# Reading a nanobody interface on an Enterobacterales acyl-CoA dehydrogenase

The surface covered by this nanobody was a stretch of β-strands and adjoining loops, mixing hydrophobic side chains with polar and charged ones. It belonged to an acyl-CoA dehydrogenase from Enterobacterales, of which the sequence here may be one domain.

Target: MKLLTVLPLMILCFSAKASDFKKINGIISLYQSKNQTTFSINSSLGTTSGVCEIGGELTLIDARKGQRNRWVYSDQSSMCVVLISELDNGAMQVISKDCDKYCGVTSIGSINGTYNK

Starting nanobody: EVQLVESGGGVVQPGGSLRLSCAASGFNFIIVMMYWYRQAAGIERELIAAINLRDSTTYVDSVKGRFTISRDNSENTMYLQMNSLRAEDTGLYYCATKAILEGDRIERYWGQGTLVTVSS

Backbone model:
Amino acid sequence: MKLLTVLPLMILCFSAKASDFKKINGIISLYQSKNQTTFSINSSLGTTSGVCEIGGELTLIDARKGQRNRWVYSDQSSMCVVLISELDNGAMQVISKDCDKYCGVTSIGSINGTYNK
Amino acid sequence: EVQLVESGGGVVQPGGSLRLSCAASGFNFIIVMMYWYRQAAGIERELIAAINLRDSTTYVDSVKGRFTISRDNSENTMYLQMNSLRAEDTGLYYCATKAILEGDRIERYWGQGTLVTVSS
């Protein structure tokens, strides 16, 4: 008589996945969970510059040709906008506008660029 | 060409109401945050209300509970319902956005403004 042991079905809990992408003097981290994608950026223009620090919730928007995914961050209390595009090669292109409040004066502009895995 | 066209301004008594509209064209309306600014004489423009692409709203304290921002994505139009108007609400009202254009260019745009006058 064969005894069939039925293992309980393991419920897959999606934990937040952290993915880091880098450029010279910058890192972006994406955190993905079931219903939410968030990001953080730390960047500078060099070892003696101030830093930019920005993060928050991303909204997925329609990707353009040449992109796998595209997200937008809009600051509720300012005119700051960050556009993050995952390119077909897996790199993250970051474009920001009016986000200087998140930067030291000597680091303004350092958020922008292409971040690689 | 990006255009933002405000309408609905006028003369109203204190305690009255007006509804402003901002018709948008030339960019993808549903993926941007929309803003209302106002400018009283001799003062720089101030942000008074904003609505994001998820319909979450932000107001300055002086208009909270009196003004309501909304958007209609099927009509590419943003609104400002202004209730319980006061003399200090007098000014030129502008809609604004940061449009996301071809090539992922982000540019700020303003409408021409619509005048609101609150006087007895």

However plausible, the structures and binding effects below were all computed, not measured. Numbering is sequential along each chain and follows no antibody scheme.

## Trial 1

Binder Met33 in CDR1 lay against target Ser74 and Gln76. Binder Asp104 in CDR3 formed salt bridges with target Arg64 and Arg70, hydrogen-bonded to Gln67 and Ser85, and touched Leu83. With Met33 changed to Asn and Asp104 to Met, the nanobody was predicted to bind less strongly than the start.

Asn33 hydrogen-bonded to the target backbone at Ser74 and Asp75, while Met104 met target Gln93 and Ile95. Losing both salt bridges was a likely cost, though neither replacement was isolated.

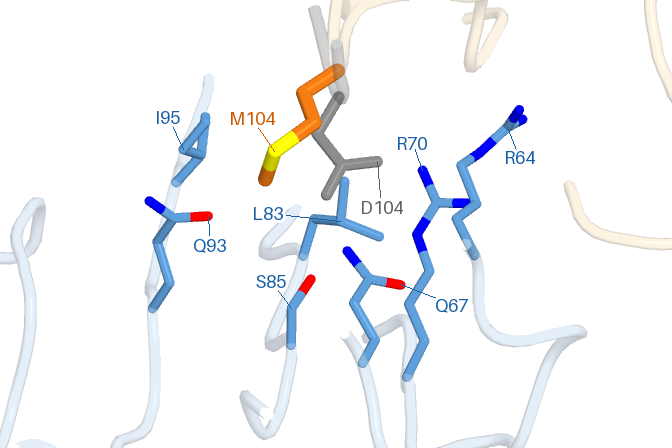
Asp104 to Met, old side chain gray and new orange, with target residues including Arg64, Arg70, Gln93 and Ile95 in blue. Dashes in these pictures mark polar contacts in a single prediction; the text goes by what most predictions agree on, which may be fewer bonds.

## Trial 2

In CDR2, Asn52 rested on target Gln76, and Leu53 on target Thr59 and Val72. Replacing Asn52 with Asp and Leu53 with Asn enhanced the predicted affinity, and this variant became the running best.

Asp52 only grazed target Gln76, but Asn53 hydrogen-bonded to target Thr59. Elsewhere, binder Tyr35, Leu47 and Trp110 gained contacts along the target's Asp75–Met79 loop, though CDR3 lost some. Better seating on that loop may have helped.

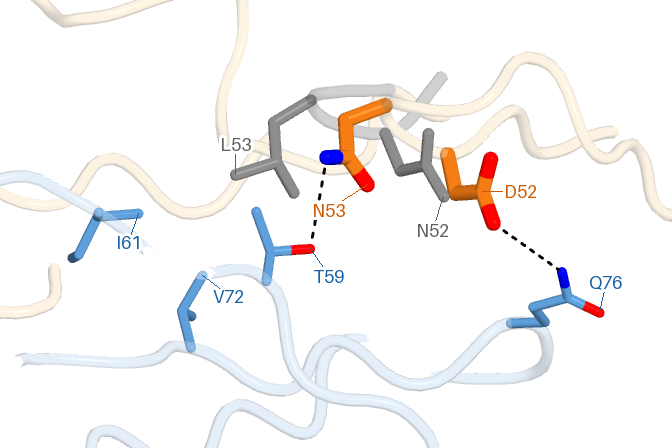
Asn52 to Asp and Leu53 to Asn, with target Thr59, Ile61, Val72 and Gln76.

## Trial 3

Arg108 in CDR3 leaned on target Met79 and formed a salt bridge with target Asp98. With Arg108 to Asp in place, the binder was expected to bind about the same.

Asp108 kept the Met79 contact but put like charges close together. The salt bridge seemed dispensable, or was offset by new contacts from binder Ile106.

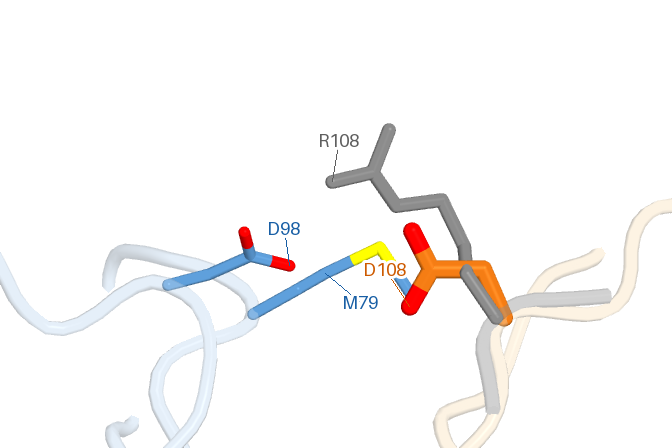
Arg108 to Asp, with target Met79 and Asp98.

## Trial 4

Binder Arg54 paired with target Glu57, while Arg108 engaged target Met79 and Asp98. For Arg54 to Asn plus Arg108 to Asn, the modelled interface bound far worse.

Asn54 made no lasting contact, and Asn108 only brushed its two neighbours on the target. Loosening two sites at once could explain the drop.

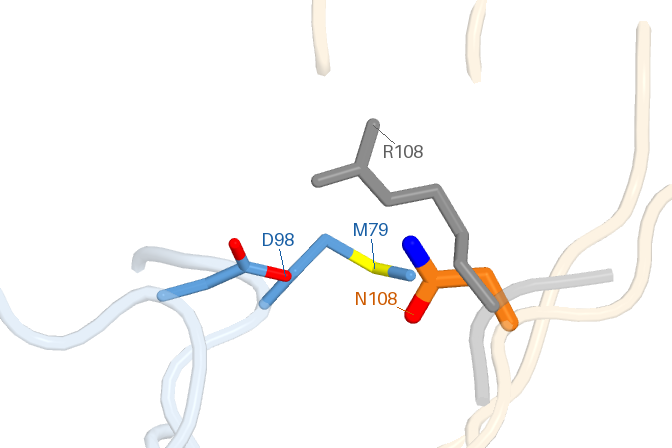
Arg108 to Asn, with target Met79 and Asp98.

## Trial 5

In CDR3, Gly103 grazed target Arg64, and Arg105 had no consistent partner. Introducing Gly103 to Asp and Arg105 to Glu gave a large decline in predicted binding.

Neither position gained or lost a partner, so the contacts did not explain this. Added negative charge in an already acidic loop might have disturbed its shape.

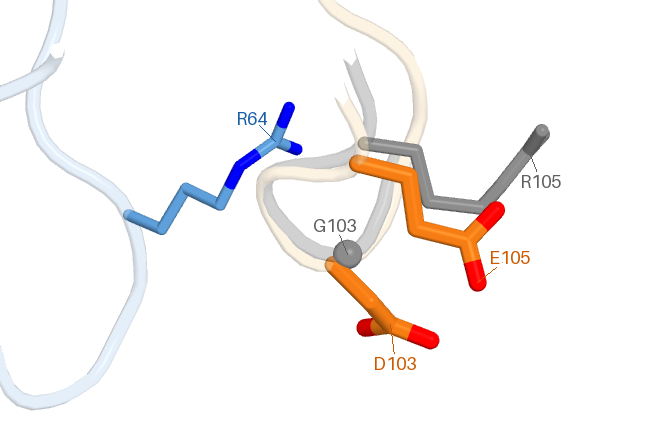
Gly103 to Asp and Arg105 to Glu, with target Arg64.

## Trial 6

Arg108 to His replaced the binder residue touching target Met79 and Asp98. According to the prediction, this variant bound far worse than the running best.

The complex could not be modelled reliably, leaving the histidine's contacts and the cause uncertain.

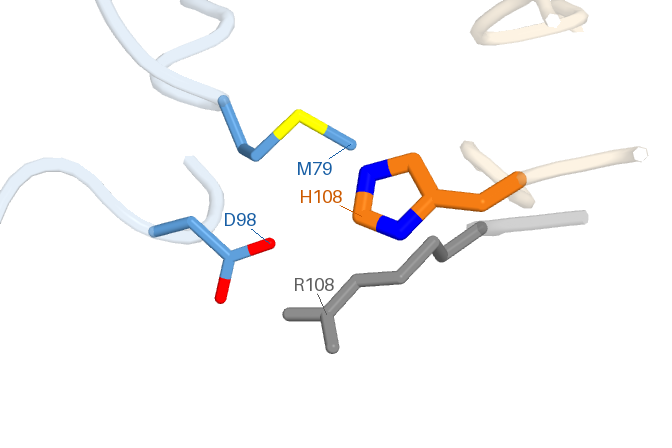
Arg108 to His, with target Met79 and Asp98.

## Trial 7

Binder Tyr35 hydrogen-bonded to the target backbone at Asp75 and Ser78 and lay against Ser78 and Met79. Binder Asp104 held target Arg64, Arg70, Gln67 and Leu83. Edited by Tyr35 to Lys and Asp104 to Glu, the nanobody was predicted to bind less strongly.

The backbone bonds and salt bridges survived, but packing against target Ser78 and the bond to Gln67 disappeared, as did binder Trp110's contact with target Met79. Side-chain shape probably mattered at one or both positions.

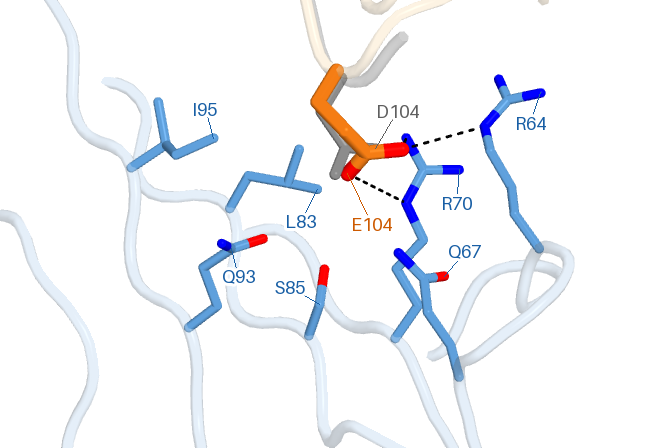
Asp104 to Glu, with target residues including Arg64, Gln67, Arg70 and Leu83.

## Trial 8

Binder Tyr35 gripped the target's Asp75–Met79 loop, and Arg54 paired with target Glu57. Tyr35 to Val with Arg54 to Gln was computed to be roughly affinity-neutral.

Val35 retained only target Met79, and Gln54 found no stable partner. The contacts did not explain why these losses cost so little.

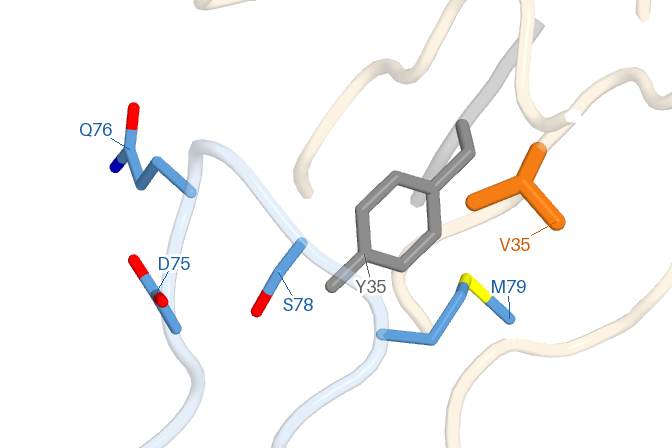
Tyr35 to Val, with target Asp75, Gln76, Ser78 and Met79.

## Trial 9

Binder Gly103 made only glancing contact with target Arg64. With Gly103 to Gln in place, expected binding stayed about the same.

Gln103 also just skimmed that arginine, suggesting the position had room for a side chain and did not require glycine.

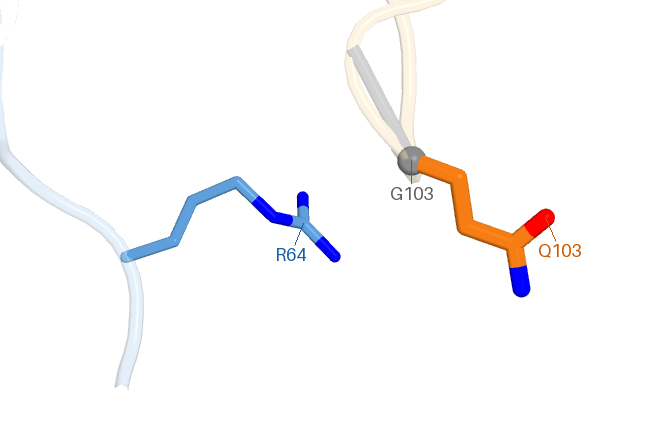
Gly103 to Gln, with target Arg64.

## Trial 10

Arg54 to Gln, now alone, replaced the binder's salt-bridge partner for target Glu57. The modelled interface bound much as before.

Gln54 scarcely reached the glutamate. The salt bridge apparently contributed little, as is common where water competes for the charges.

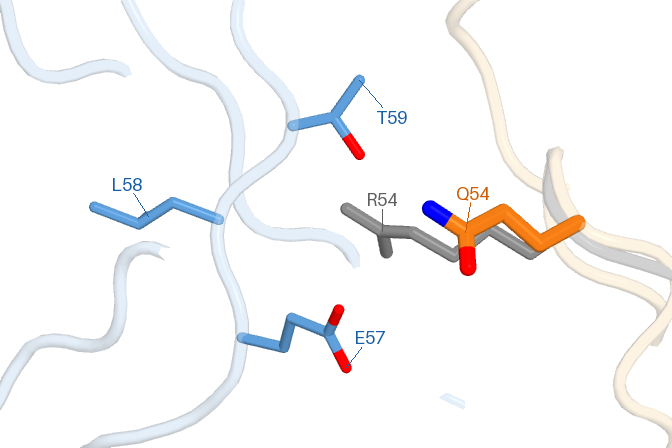
Arg54 to Gln, with target Glu57, Leu58 and Thr59.

## Trial 11

Binder Lys98 in CDR3 touched target Met79, Val81, Lys97 and Asp98, with backbone hydrogen bonds to Met79 and Lys97 and a salt bridge to Asp98. Introducing Lys98 to Val gave a large improvement in predicted binding, and it was carried forward.

Val98 kept the hydrophobic contacts with target Met79 and Val81. Binder Ile106 gained target Ile95 and Ser96, and binder Glu107 paired with target Lys97. A compact nonpolar side chain probably suited this patch, avoiding the cost of stripping water from a lysine.

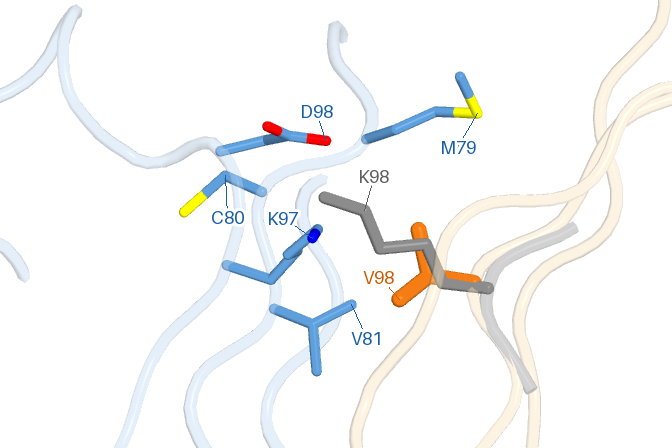
Lys98 to Val, with target Met79, Cys80, Val81, Lys97 and Asp98.

## Trial 12

Binder Glu102 had no regular partner, whereas Arg108 contacted target Met79 and Asp98. According to the prediction, Glu102 to Arg with Arg108 to Asp bound about as well as the running best.

Arg102 remained unengaged, and Asp108 lay against target Met79 and Lys97, near Asp98. Keeping the Met79 contact may have mattered more than charge.

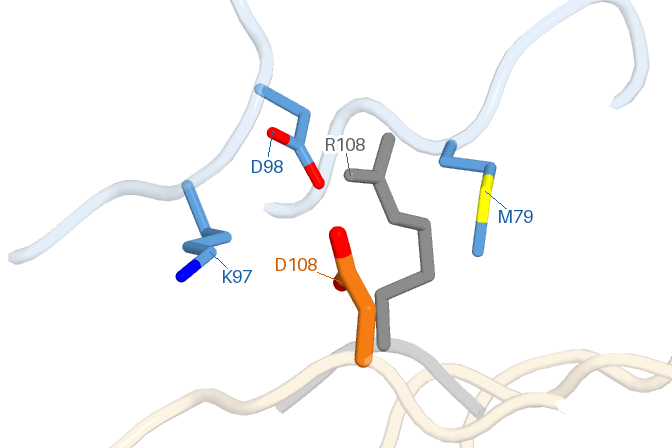
Arg108 to Asp, with target Met79, Lys97 and Asp98.

## Trial 13

Binder Met33 sat against target Ser74 and Gln76. Edited by Met33 to Ile, the nanobody was predicted to bind less strongly.

Ile33 touched the same residues, but binder Ala96 lost target Met79. The stiffer, β-branched side chain may have fitted this polar surface less comfortably.

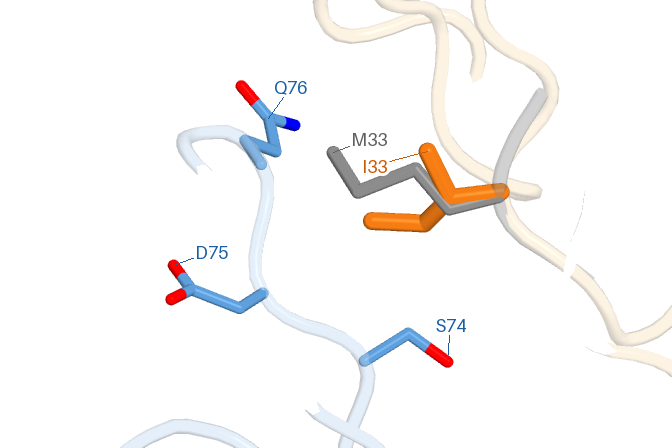
Met33 to Ile, with target Ser74, Asp75 and Gln76.

## Trial 14

Binder Met33 still touched target Ser74 and Gln76, and Arg108 still met target Met79 and Asp98. Met33 to Asn with Arg108 to Asp enhanced the predicted affinity, and both entered the running best.

Asn33 hydrogen-bonded to the target's Asp75 backbone, and the backbone of binder Ser56 bonded to target Gln76. Asp108 kept target Met79. Since Asp108 had looked neutral earlier, Asn33 was the likelier contributor, although it was never tested alone.

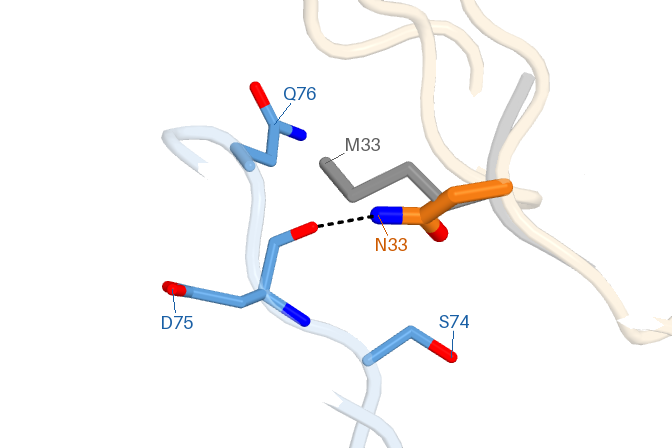
Met33 to Asn, with target Ser74, Asp75 and Gln76.

## Trial 15

Binder Asn53 hydrogen-bonded to target Thr59. With Asn53 to His in place, the binder was expected to bind about the same.

His53 preserved the bond and added packing against the threonine, so either polar side chain seemed adequate.

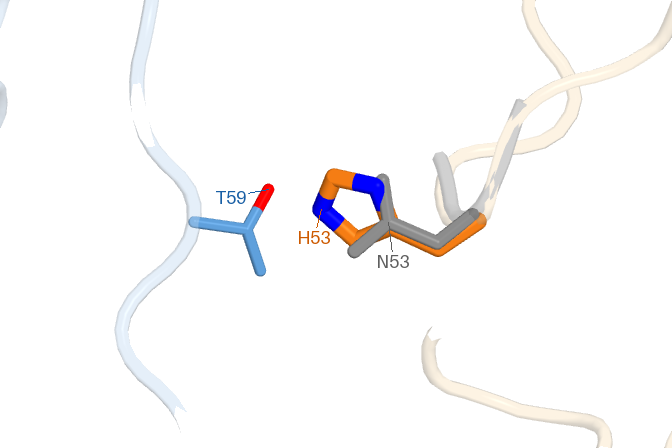
Asn53 to His, with target Thr59.

## Trial 16

Binder Asp52 by now touched and hydrogen-bonded to target Gln76, while Val98 contacted target Met79, Val81 and Lys97. For Asp52 to Asn plus Val98 to Ile, the modelled interface bound worse.

Asn52 kept the same contacts, but Ile98 lost target Lys97, as did binder Glu107. The extra bulk may have nudged CDR3, though the two replacements were not separated.

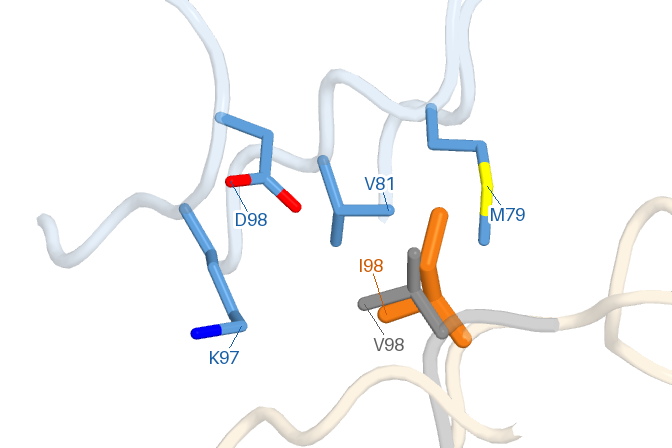
Val98 to Ile, with target Met79, Val81, Lys97 and Asp98.

## What the predictions favored

The best design came from trial 14 and was predicted to bind far better than the start. It carried Met33 to Asn, Asn52 to Asp, Leu53 to Asn, Lys98 to Val and Arg108 to Asp.

Final nanobody: EVQLVESGGGVVQPGGSLRLSCAASGFNFIIVNMYWYRQAAGIERELIAAIDNRDSTTYVDSVKGRFTISRDNSENTMYLQMNSLRAEDTGLYYCATVAILEGDRIEDYWGQGTLVTVSS

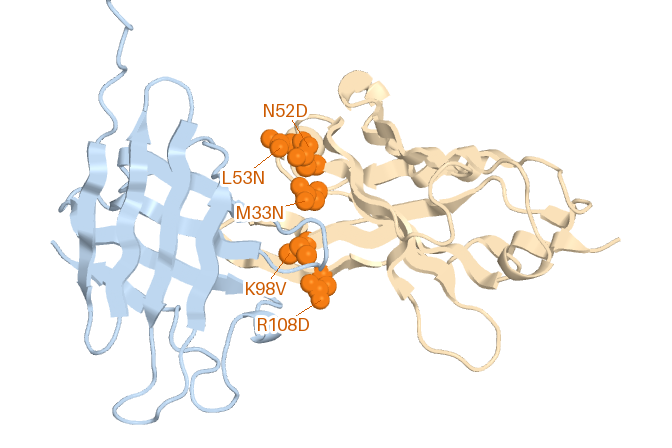
The final complex, target pale blue and binder pale orange, with side chains that differ from the start as orange spheres.

The predictions favored a hydrophobic centre over target Met79, Val81 and Ile95, built from a compact valine at binder position 98 with support from Tyr35, Tyr37, Ile106 and Trp110. Around it they favored short polar binder residues: Asn33 for the target's Asp75 backbone, Asp52 beside target Gln76, Asn or His at 53 for target Thr59, and Asp104 for target Arg64 and Arg70.

Salt bridges from binder positions 54 and 108 appeared optional, though His108 and the Asn54–Asn108 pair fared very poorly. The predictions also argued against Lys98, Ile33 and paired acids at 103 and 105 in the binder. Lys35, Ile98 and replacements of Asp104 deserved caution too, although each was seen only alongside another change.